Reading a minibinder interface on a DUF1398 protein

The starting design is a 94-residue minibinder that lays its fourth strand along a strand of the target and settles its third helix among the target's helices. The target is a DUF1398 domain-containing protein from Mesorhizobium sp. INR15.

Target sequence: MTVVAGALPPIMLSMAFTLEDIDRAHKGVSQATVGDYLKALHGLGVAFYRTHISDGHSDYVDSEGNSLSSAPIHELYEVADHASVEAARLALDAHARGKTDYYAFSRQLADAGVAA

Starting binder: SSAAEAAEDALDARDFQRDFGQTDADGNITIGEWAIDGMPVALGLVVERNAAGRRRPVALEVRLLTNVSPERRRRLAARPTRRARNIILSQVQQ

The predicted pose of the binder on its target:
Amino acid sequence: MTVVAGALPPIMLSMAFTLEDIDRAHKGVSQATVGDYLKALHGLGVAFYRTHISDGHSDYVDSEGNSLSSAPIHELYEVADHASVEAARLALDAHARGKTDYYAFSRQLADAGVAA
Amino acid sequence: SSAAEAAEDALDARDFQRDFGQTDADGNITIGEWAIDGMPVALGLVVERNAAGRRRPVALEVRLLTNVSPERRRRLAARPTRRARNIILSQVQQ
Repeated sequence: MTVVAGALPPIMLSMAFTLEDIDRAHKGVSQATVGDYLKALHGLGVAFYRTHISDGHSDYVDSEGNSLSSAPIHELYEVADHASVEAARLALDAHARGKTDYYAFSRQLADAGVAA
Repeated sequence: SSAAEAAEDALDARDFQRDFGQTDADGNITIGEWAIDGMPVALGLVVERNAAGRRRPVALEVRLLTNVSPERRRRLAARPTRRARNIILSQVQQ
């Protein structure tokens, strides 16, 4: 009898959004519509997302900690063992000013770090 | 347009230089906070420690802030958003 209400497949996610929803939110985003994109993610239930420096994949995470991961977009970079906050700041500032594309920026971040 | 844009860019650069590098409550390196078309966000670098205890950035995080006080919303709404928009846009367009 309890078996009748049995467990859903173990791979079924309980989160309210899918990677297809994320892809739809990404369509046509521009400098002027970044805010609309962020509102769309918020409406889907995304609390935060992370883009990983090593291979460019992103995790989209809801308020309960459930996550979906996109595919990697580039080969695995070796992230430096030493760290320089100043190098990371310079890379990020150059990128934010439009002087580097994402791939150059992510490479620069992989090489950056913070001294112990 | 160009003079006004340069003035806003200078304010954005000052705010970026001031805010970057602090460690937040989660151990991430702060990039800054903005309100983009009224949506409050925090940008940060996710950090891991290696076996030697050195911090290194592993991911760029964008957090959609909730429970932002009216005073904080007003303060964020006054900030230029060009750099934040550029960073977020490049994540989308990769």

All structures here are computed, and every effect on binding is estimated from those models, not measured.

Binder Val58, Leu60, Val62 and Leu64 pair through their backbones with target Ile53, Thr51, Tyr49 and Ala47. The binder's third helix reaches the target around Gln31, Val34 and Ala96, while binder Phe16 and Phe20 rest on target Leu92. Each trial makes substitutions in the template, meaning the best binder so far, and is compared with it.

1. What is the verdict on R85Q/Q91E? In the binder's third helix, Arg85 touches target Val34 and hydrogen-bonds to the Gln31 backbone, while Gln91 hydrogen-bonds to target Tyr49 and Thr51. Prediction: neutral, so the template stays. Gln85 still bonds to target Gln31, and Glu91 trades its hydrogen bonds for contact with target Tyr102. Added packing elsewhere may offset the losses.

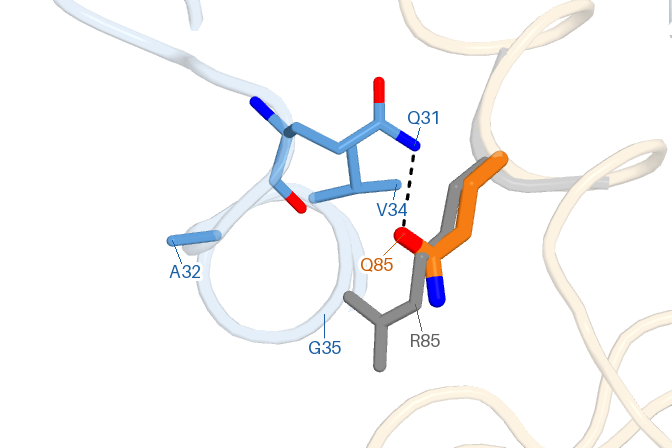
R85Q beside target Gln31 and Val34, with the old side chain gray, the new one orange and target residues blue. Here and below, any dashes link polar atoms that lie close in one sampled model; only those that persist from model to model count as bonds in the text.

2. Should V58A/R63D be avoided? On the binder's fourth strand, Val58 pairs with target Ile53, and Arg63 lies against target Phe48, near the like-charged Arg50. Prediction: not necessarily, as the pair is neutral. Ala58 keeps the backbone bond, which needs no particular side chain. Asp63 still touches target Phe48, and removing the charge clash brings no evident gain.

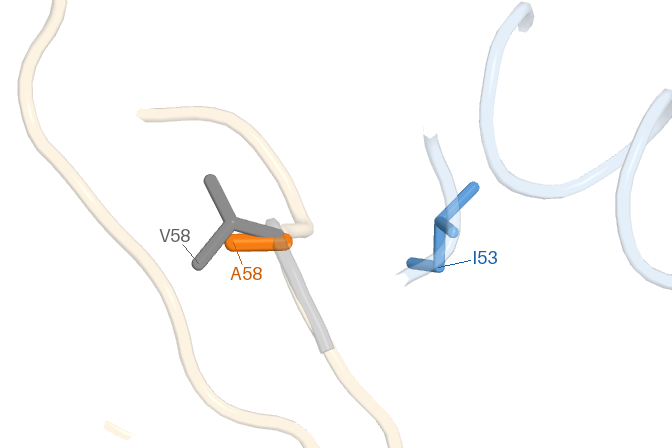
V58A beside target Ile53.

3. Does I31L/A59V improve binding? Binder Ile31, in the second strand, touches target Leu92, and binder Ala59, in the fourth, touches target His52. Prediction: no, it is roughly neutral. Leu31 preserves the hydrophobic contact, while Val59 spreads across target Arg50, Thr51 and His52. That polar stretch probably offers little reward for extra hydrocarbon.

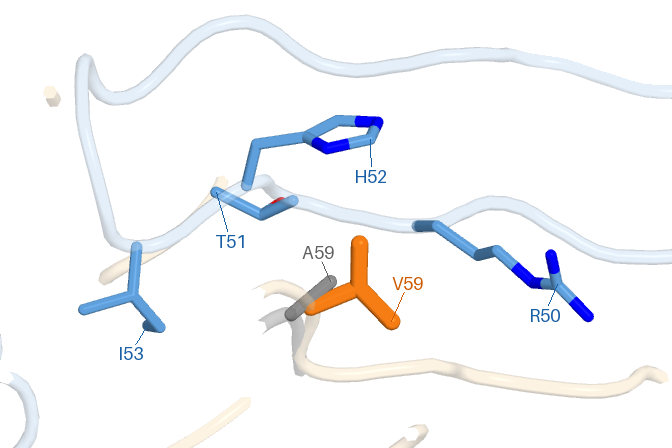
A59V with target Arg50, Thr51, His52 and Ile53.

4. Would we regret ordering Q17M/R55P? Binder Gln17, in the first helix, only grazes target Arg89, and binder Arg55, in the fourth strand, hardly reaches target Ala83 and Val114. Prediction: no, binding improves, and this becomes the template. Met17 lies against target Arg89 and Leu92, and Pro55 forms a backbone hydrogen bond with target Ala83, though binder Arg83 loses its salt bridge to target Asp93. Methionine may bury more hydrophobic surface and proline may steady the strand, but their contributions cannot be separated.

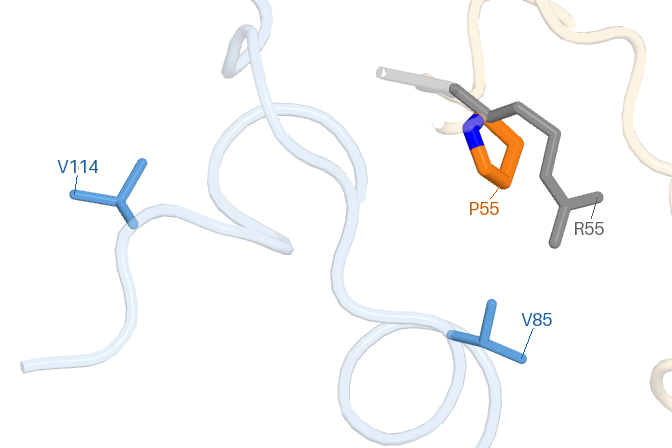
R55P near target Val85 and Val114.

5. Does V46A/E61S tighten or loosen binding? Binder Val46, in the third strand, touches target Arg50. Binder Glu61 forms a salt bridge with that arginine and also contacts target Phe48. Prediction: seemingly neither. Ala46 loses steady contact, and Ser61 touches target Arg50 without the charge pairing. The bridge appears dispensable, perhaps because water competes for both charges.

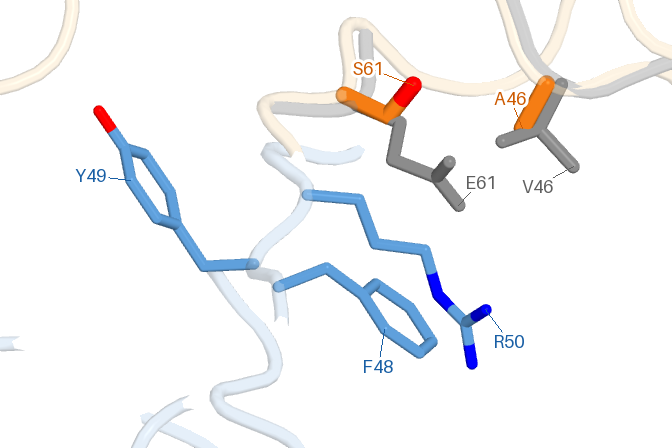
E61S and V46A with target Phe48, Tyr49 and Arg50.

6. What does I31V/I36Y do to binding? In the binder's second strand, Ile31 meets target Leu92, and Ile36 meets target Val34 and Leu38. Prediction: it leaves binding about the same. The smaller Val31 and larger Tyr36 keep those partners, suggesting that both hydrophobic contacts allow some latitude in size.

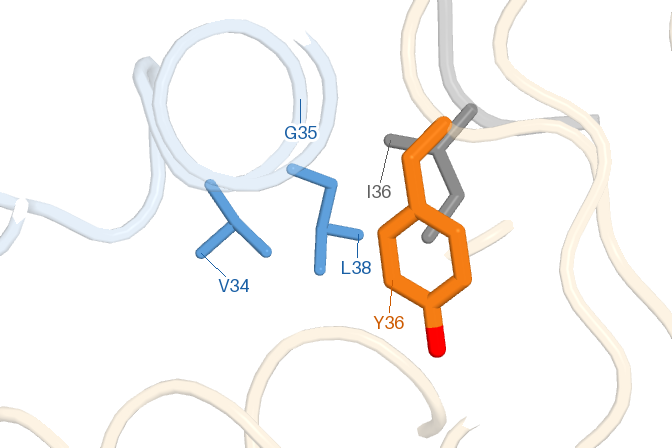
I36Y with target Val34, Gly35 and Leu38.

7. How should we judge I87L/V92I? In the binder's third helix, Ile87 touches target His95 and Ala96, and Val92 touches target His26, Val29 and Tyr37. Prediction: neutral. Leu87 shifts to target Leu92 and Phe105, Ile92 keeps the valine's partners, and binder Gln91 loses target Tyr49. The changes may simply exchange comparable contacts.

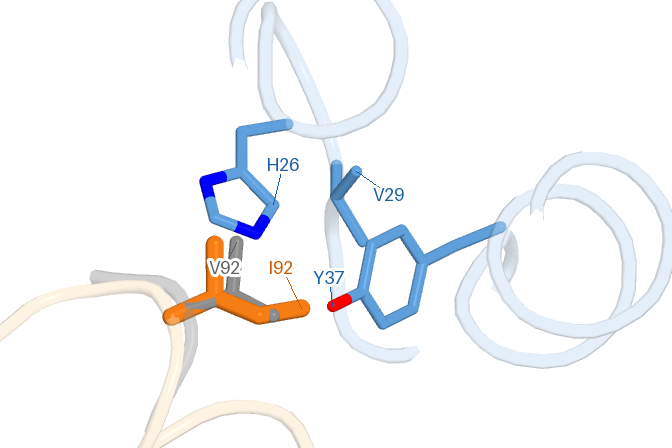
V92I with target His26, Val29 and Tyr37.

8. Is R63L/S90A one to avoid? Binder Arg63 lies on target Phe48 near Arg50, and binder Ser90, in the third helix, hydrogen-bonds to target His95. Prediction: yes, binding drops, and the template stays. Leu63 still touches target Phe48, but Ala90, lacking a hydroxyl, can only rest against His95. Binder Phe20 and Gln91 also lose some packing. Since position 63 accepted aspartate in trial 2, the missing hydrogen bond is a plausible cause, though neither substitution is tested alone.

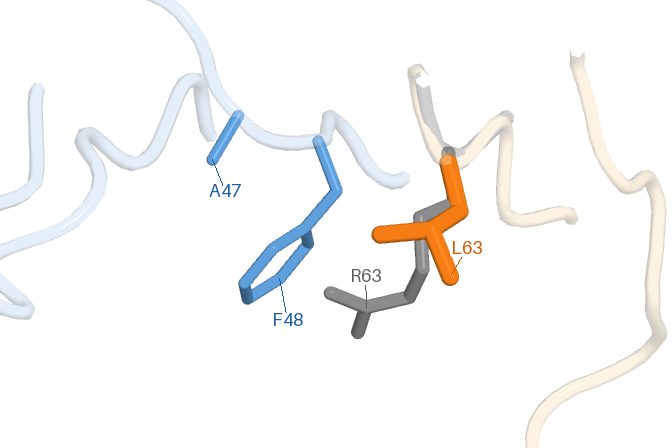
R63L with target Ala47 and Phe48.

9. Does A59N/R85F strengthen binding? Binder Ala59 touches target His52, while binder Arg85 contacts target Gln31 and Val34 and bonds to the Gln31 backbone. Prediction: no, it is roughly neutral. Asn59 gains a hydrogen bond to target His52 and contact with Arg50. Phe85 keeps the arginine's packing without its hydrogen bond, so gain and loss may cancel.

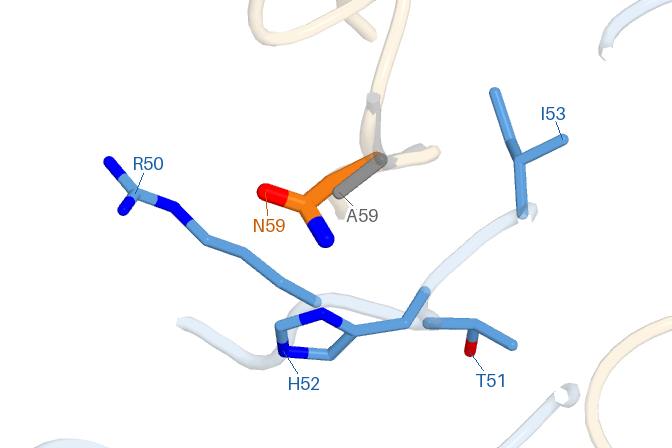
A59N with target Arg50, Thr51, His52 and Ile53.

10. Would V58L/A59N be an order to regret? Binder Val58 pairs with target Ile53, and the neighbouring Ala59 touches target His52. Prediction: not really, as binding is essentially unchanged. Leu58 keeps the pairing and reaches target Ala115, and Asn59 again bonds to target His52. That bond has now appeared twice without a gain, perhaps because it replaces bonds to water.

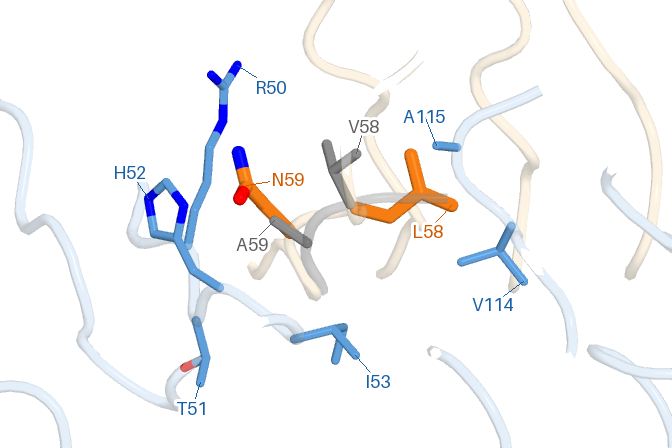
V58L and A59N with target His52, Ile53 and Ala115.

11. With E61P/R85Q, is binding tighter or looser? Binder Glu61 touches target Phe48 and bridges to Arg50, while binder Arg85 contacts target Gln31 and Val34. Prediction: neither, by the look of it. Pro61 only brushes target Tyr49 and Arg50, and Gln85 hydrogen-bonds to target Gln31. Proline often disrupts strands, but may fit here because its neighbours supply the backbone bonds to the target.

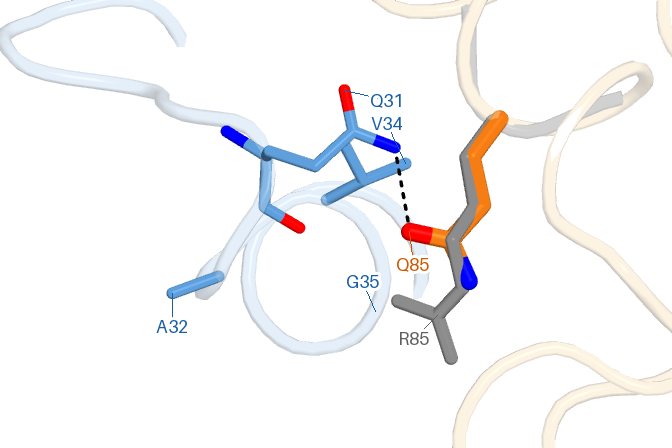
R85Q with target Gln31, Ala32, Val34 and Gly35.

12. How does D37W/L64M affect binding? Binder Asp37, in a loop, touches target Gly35 and bonds through its backbone to Lys39. Binder Leu64 pairs with target Ala47 and nestles against Leu38, Leu41 and His42. Prediction: binding is left much as it was. Trp37 repeats the aspartate's contacts, while Met64 keeps the pairing and touches target Leu41 and Val46. The surviving backbone bonds may explain the tolerance.

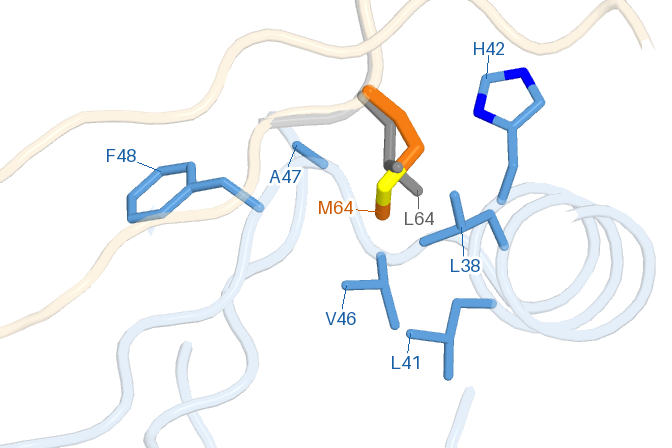
L64M among target Leu38, Leu41, His42, Val46 and Ala47.

13. What is the verdict on A59S/I88P? Binder Ala59 touches target His52, and binder Ile88, in the third helix, contacts target Val34, Tyr37 and Leu38. Prediction: neutral. Ser59 stays on target His52, and Pro88 keeps Val34 and Leu38 but loses Tyr37. Proline usually strains a helix, and the contacts do not explain why it is tolerated here.

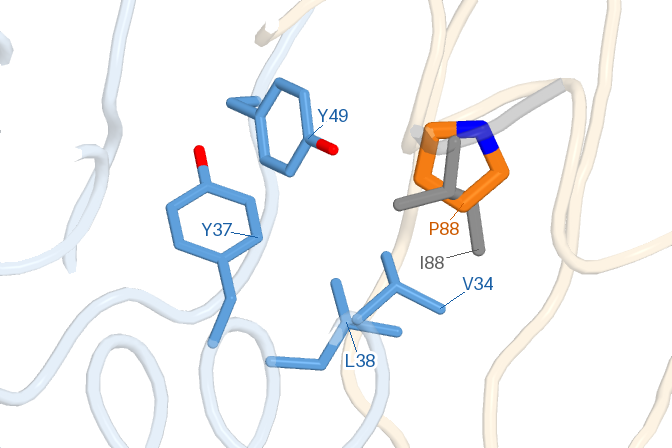
I88P with target Val34, Tyr37, Leu38 and Tyr49.

14. Should we steer clear of F20Y/N86S? Binder Phe20, in a loop, covers target Val85, Ala88, Arg89 and Leu92. Binder Asn86, in the third helix, hydrogen-bonds to target Gln31 and the Ala96 backbone. Prediction: not necessarily, since the effect is neutral. Tyr20 retains most of the packing and adds hydrogen bonds to the target backbone at Val85 and Arg89. These may compensate for the shorter Ser86, which scarcely reaches its partners.

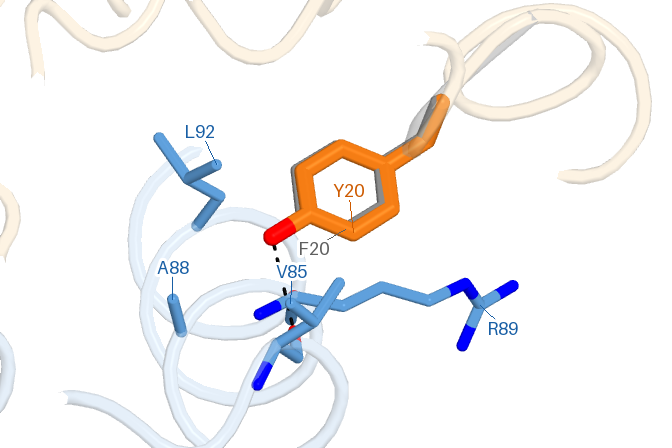
F20Y with target Val85, Ala88, Arg89 and Leu92.

15. Does P57I/I87F improve binding? Binder Pro57, in the fourth strand, touches target Ala83, and binder Ile87 touches target His95 and Ala96. Prediction: yes, and this becomes the template. Ile57 stays on target Ala83, Phe87 meets target Leu92 and Phe105, and binder Leu60 gains packing against target Ile53 and Phe105. Binder Asn86 and Gln91 each lose a hydrogen bond. Leu87 reached the same partners as Phe87 in trial 7 without a gain, so the larger ring, the strand-friendly isoleucine, or both may be responsible.

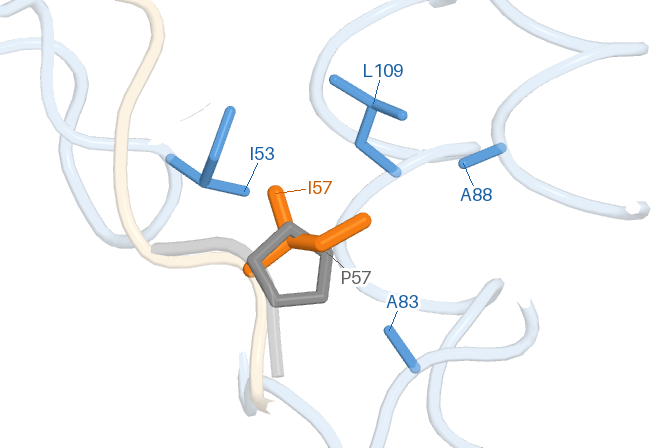
P57I with target Ile53, Ala83, Ala88 and Leu109.

16. Would we be sorry to order A59G/V92I? Binder Ala59 touches target His52, and binder Val92 contacts target His26, Val29 and Tyr37. Prediction: not really, as binding holds about level. Gly59 makes only glancing contact, and Ile92 keeps the valine's partners. With valine, asparagine and serine also tolerated at position 59, its side chain probably contributes little.

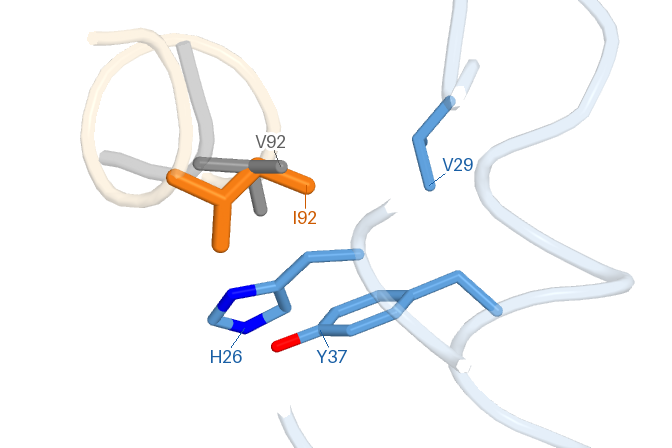
V92I against target His26, Val29 and Tyr37.

17. Does M39Q/A52Q tighten or loosen binding? Binder Met39, in the third strand, lies against target Leu38, Lys39 and His42, while binder Ala52, in a loop, has no steady target contact. Prediction: seemingly neither. Gln39 only skims those residues, and Gln52 remains out of contact. The methionine's packing may therefore be peripheral.

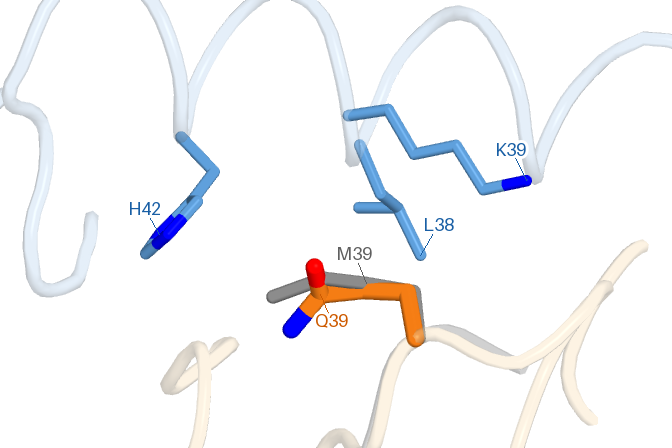
M39Q with target Leu38, Lys39 and His42.

18. What does V47M/V92I do to binding? Binder Val47, in the third strand, has no steady target contact, while binder Val92 touches target His26, Val29 and Tyr37. Prediction: it leaves binding essentially unchanged, so the template stays. Met47 just brushes target Ala83, and Ile92 again finds the same partners. Neither seems to add useful packing.

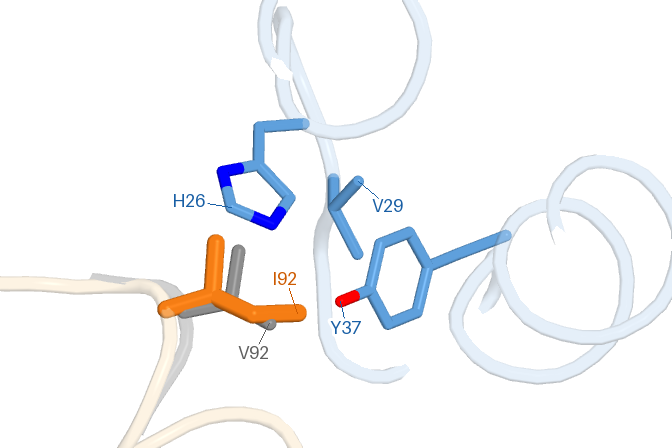
V92I beside target His26, Val29 and Tyr37.

The best design is the template from trial 15, carrying Q17M/R55P/P57I/I87F. It is predicted to bind better than the starting design, and its interface is modelled with confidence.

Final binder: SSAAEAAEDALDARDFMRDFGQTDADGNITIGEWAIDGMPVALGLVVERNAAGRPRIVALEVRLLTNVSPERRRRLAARPTRRARNFILSQVQQ

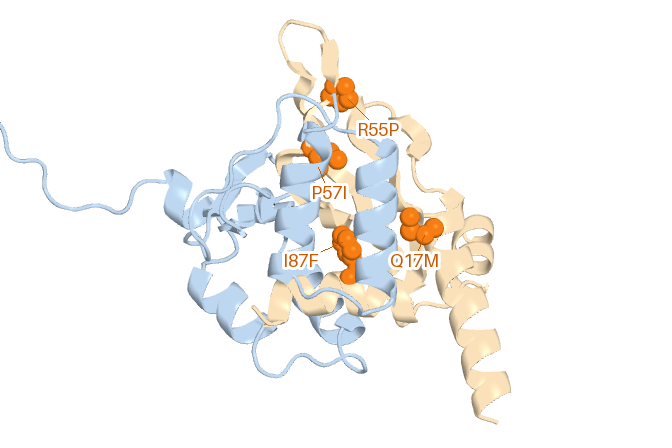
The final complex, with the target pale blue, the binder pale orange and side chains that differ from the start as orange spheres.

What does this target want from a binder? The predictions favor a strand whose backbone pairs with target Ala47, Tyr49, Thr51 and Ile53 through binder positions 64, 62, 60 and 58, with a further bond from Pro55 to target Ala83. They also favor hydrophobic side chains around target Leu92 and Phe105, supplied by binder Phe16, Met17, Phe20, Ile31, Leu60 and Phe87. The gains come as pairs, Met17 with Pro55 and Ile57 with Phe87, so the cautious course is to keep each pair together.

Around target Val29, Val34, Tyr37 and Leu38, the models retain nonpolar contacts from binder positions 36, 64, 88 and 92, with some freedom of shape. Extra contacts at binder position 59 bring no predicted gain, and the salt bridge from position 61 to target Arg50 appears optional. The combination to avoid is R63L/S90A, and the predictions favor keeping a small hydrogen-bonding side chain, binder Ser90, opposite target His95.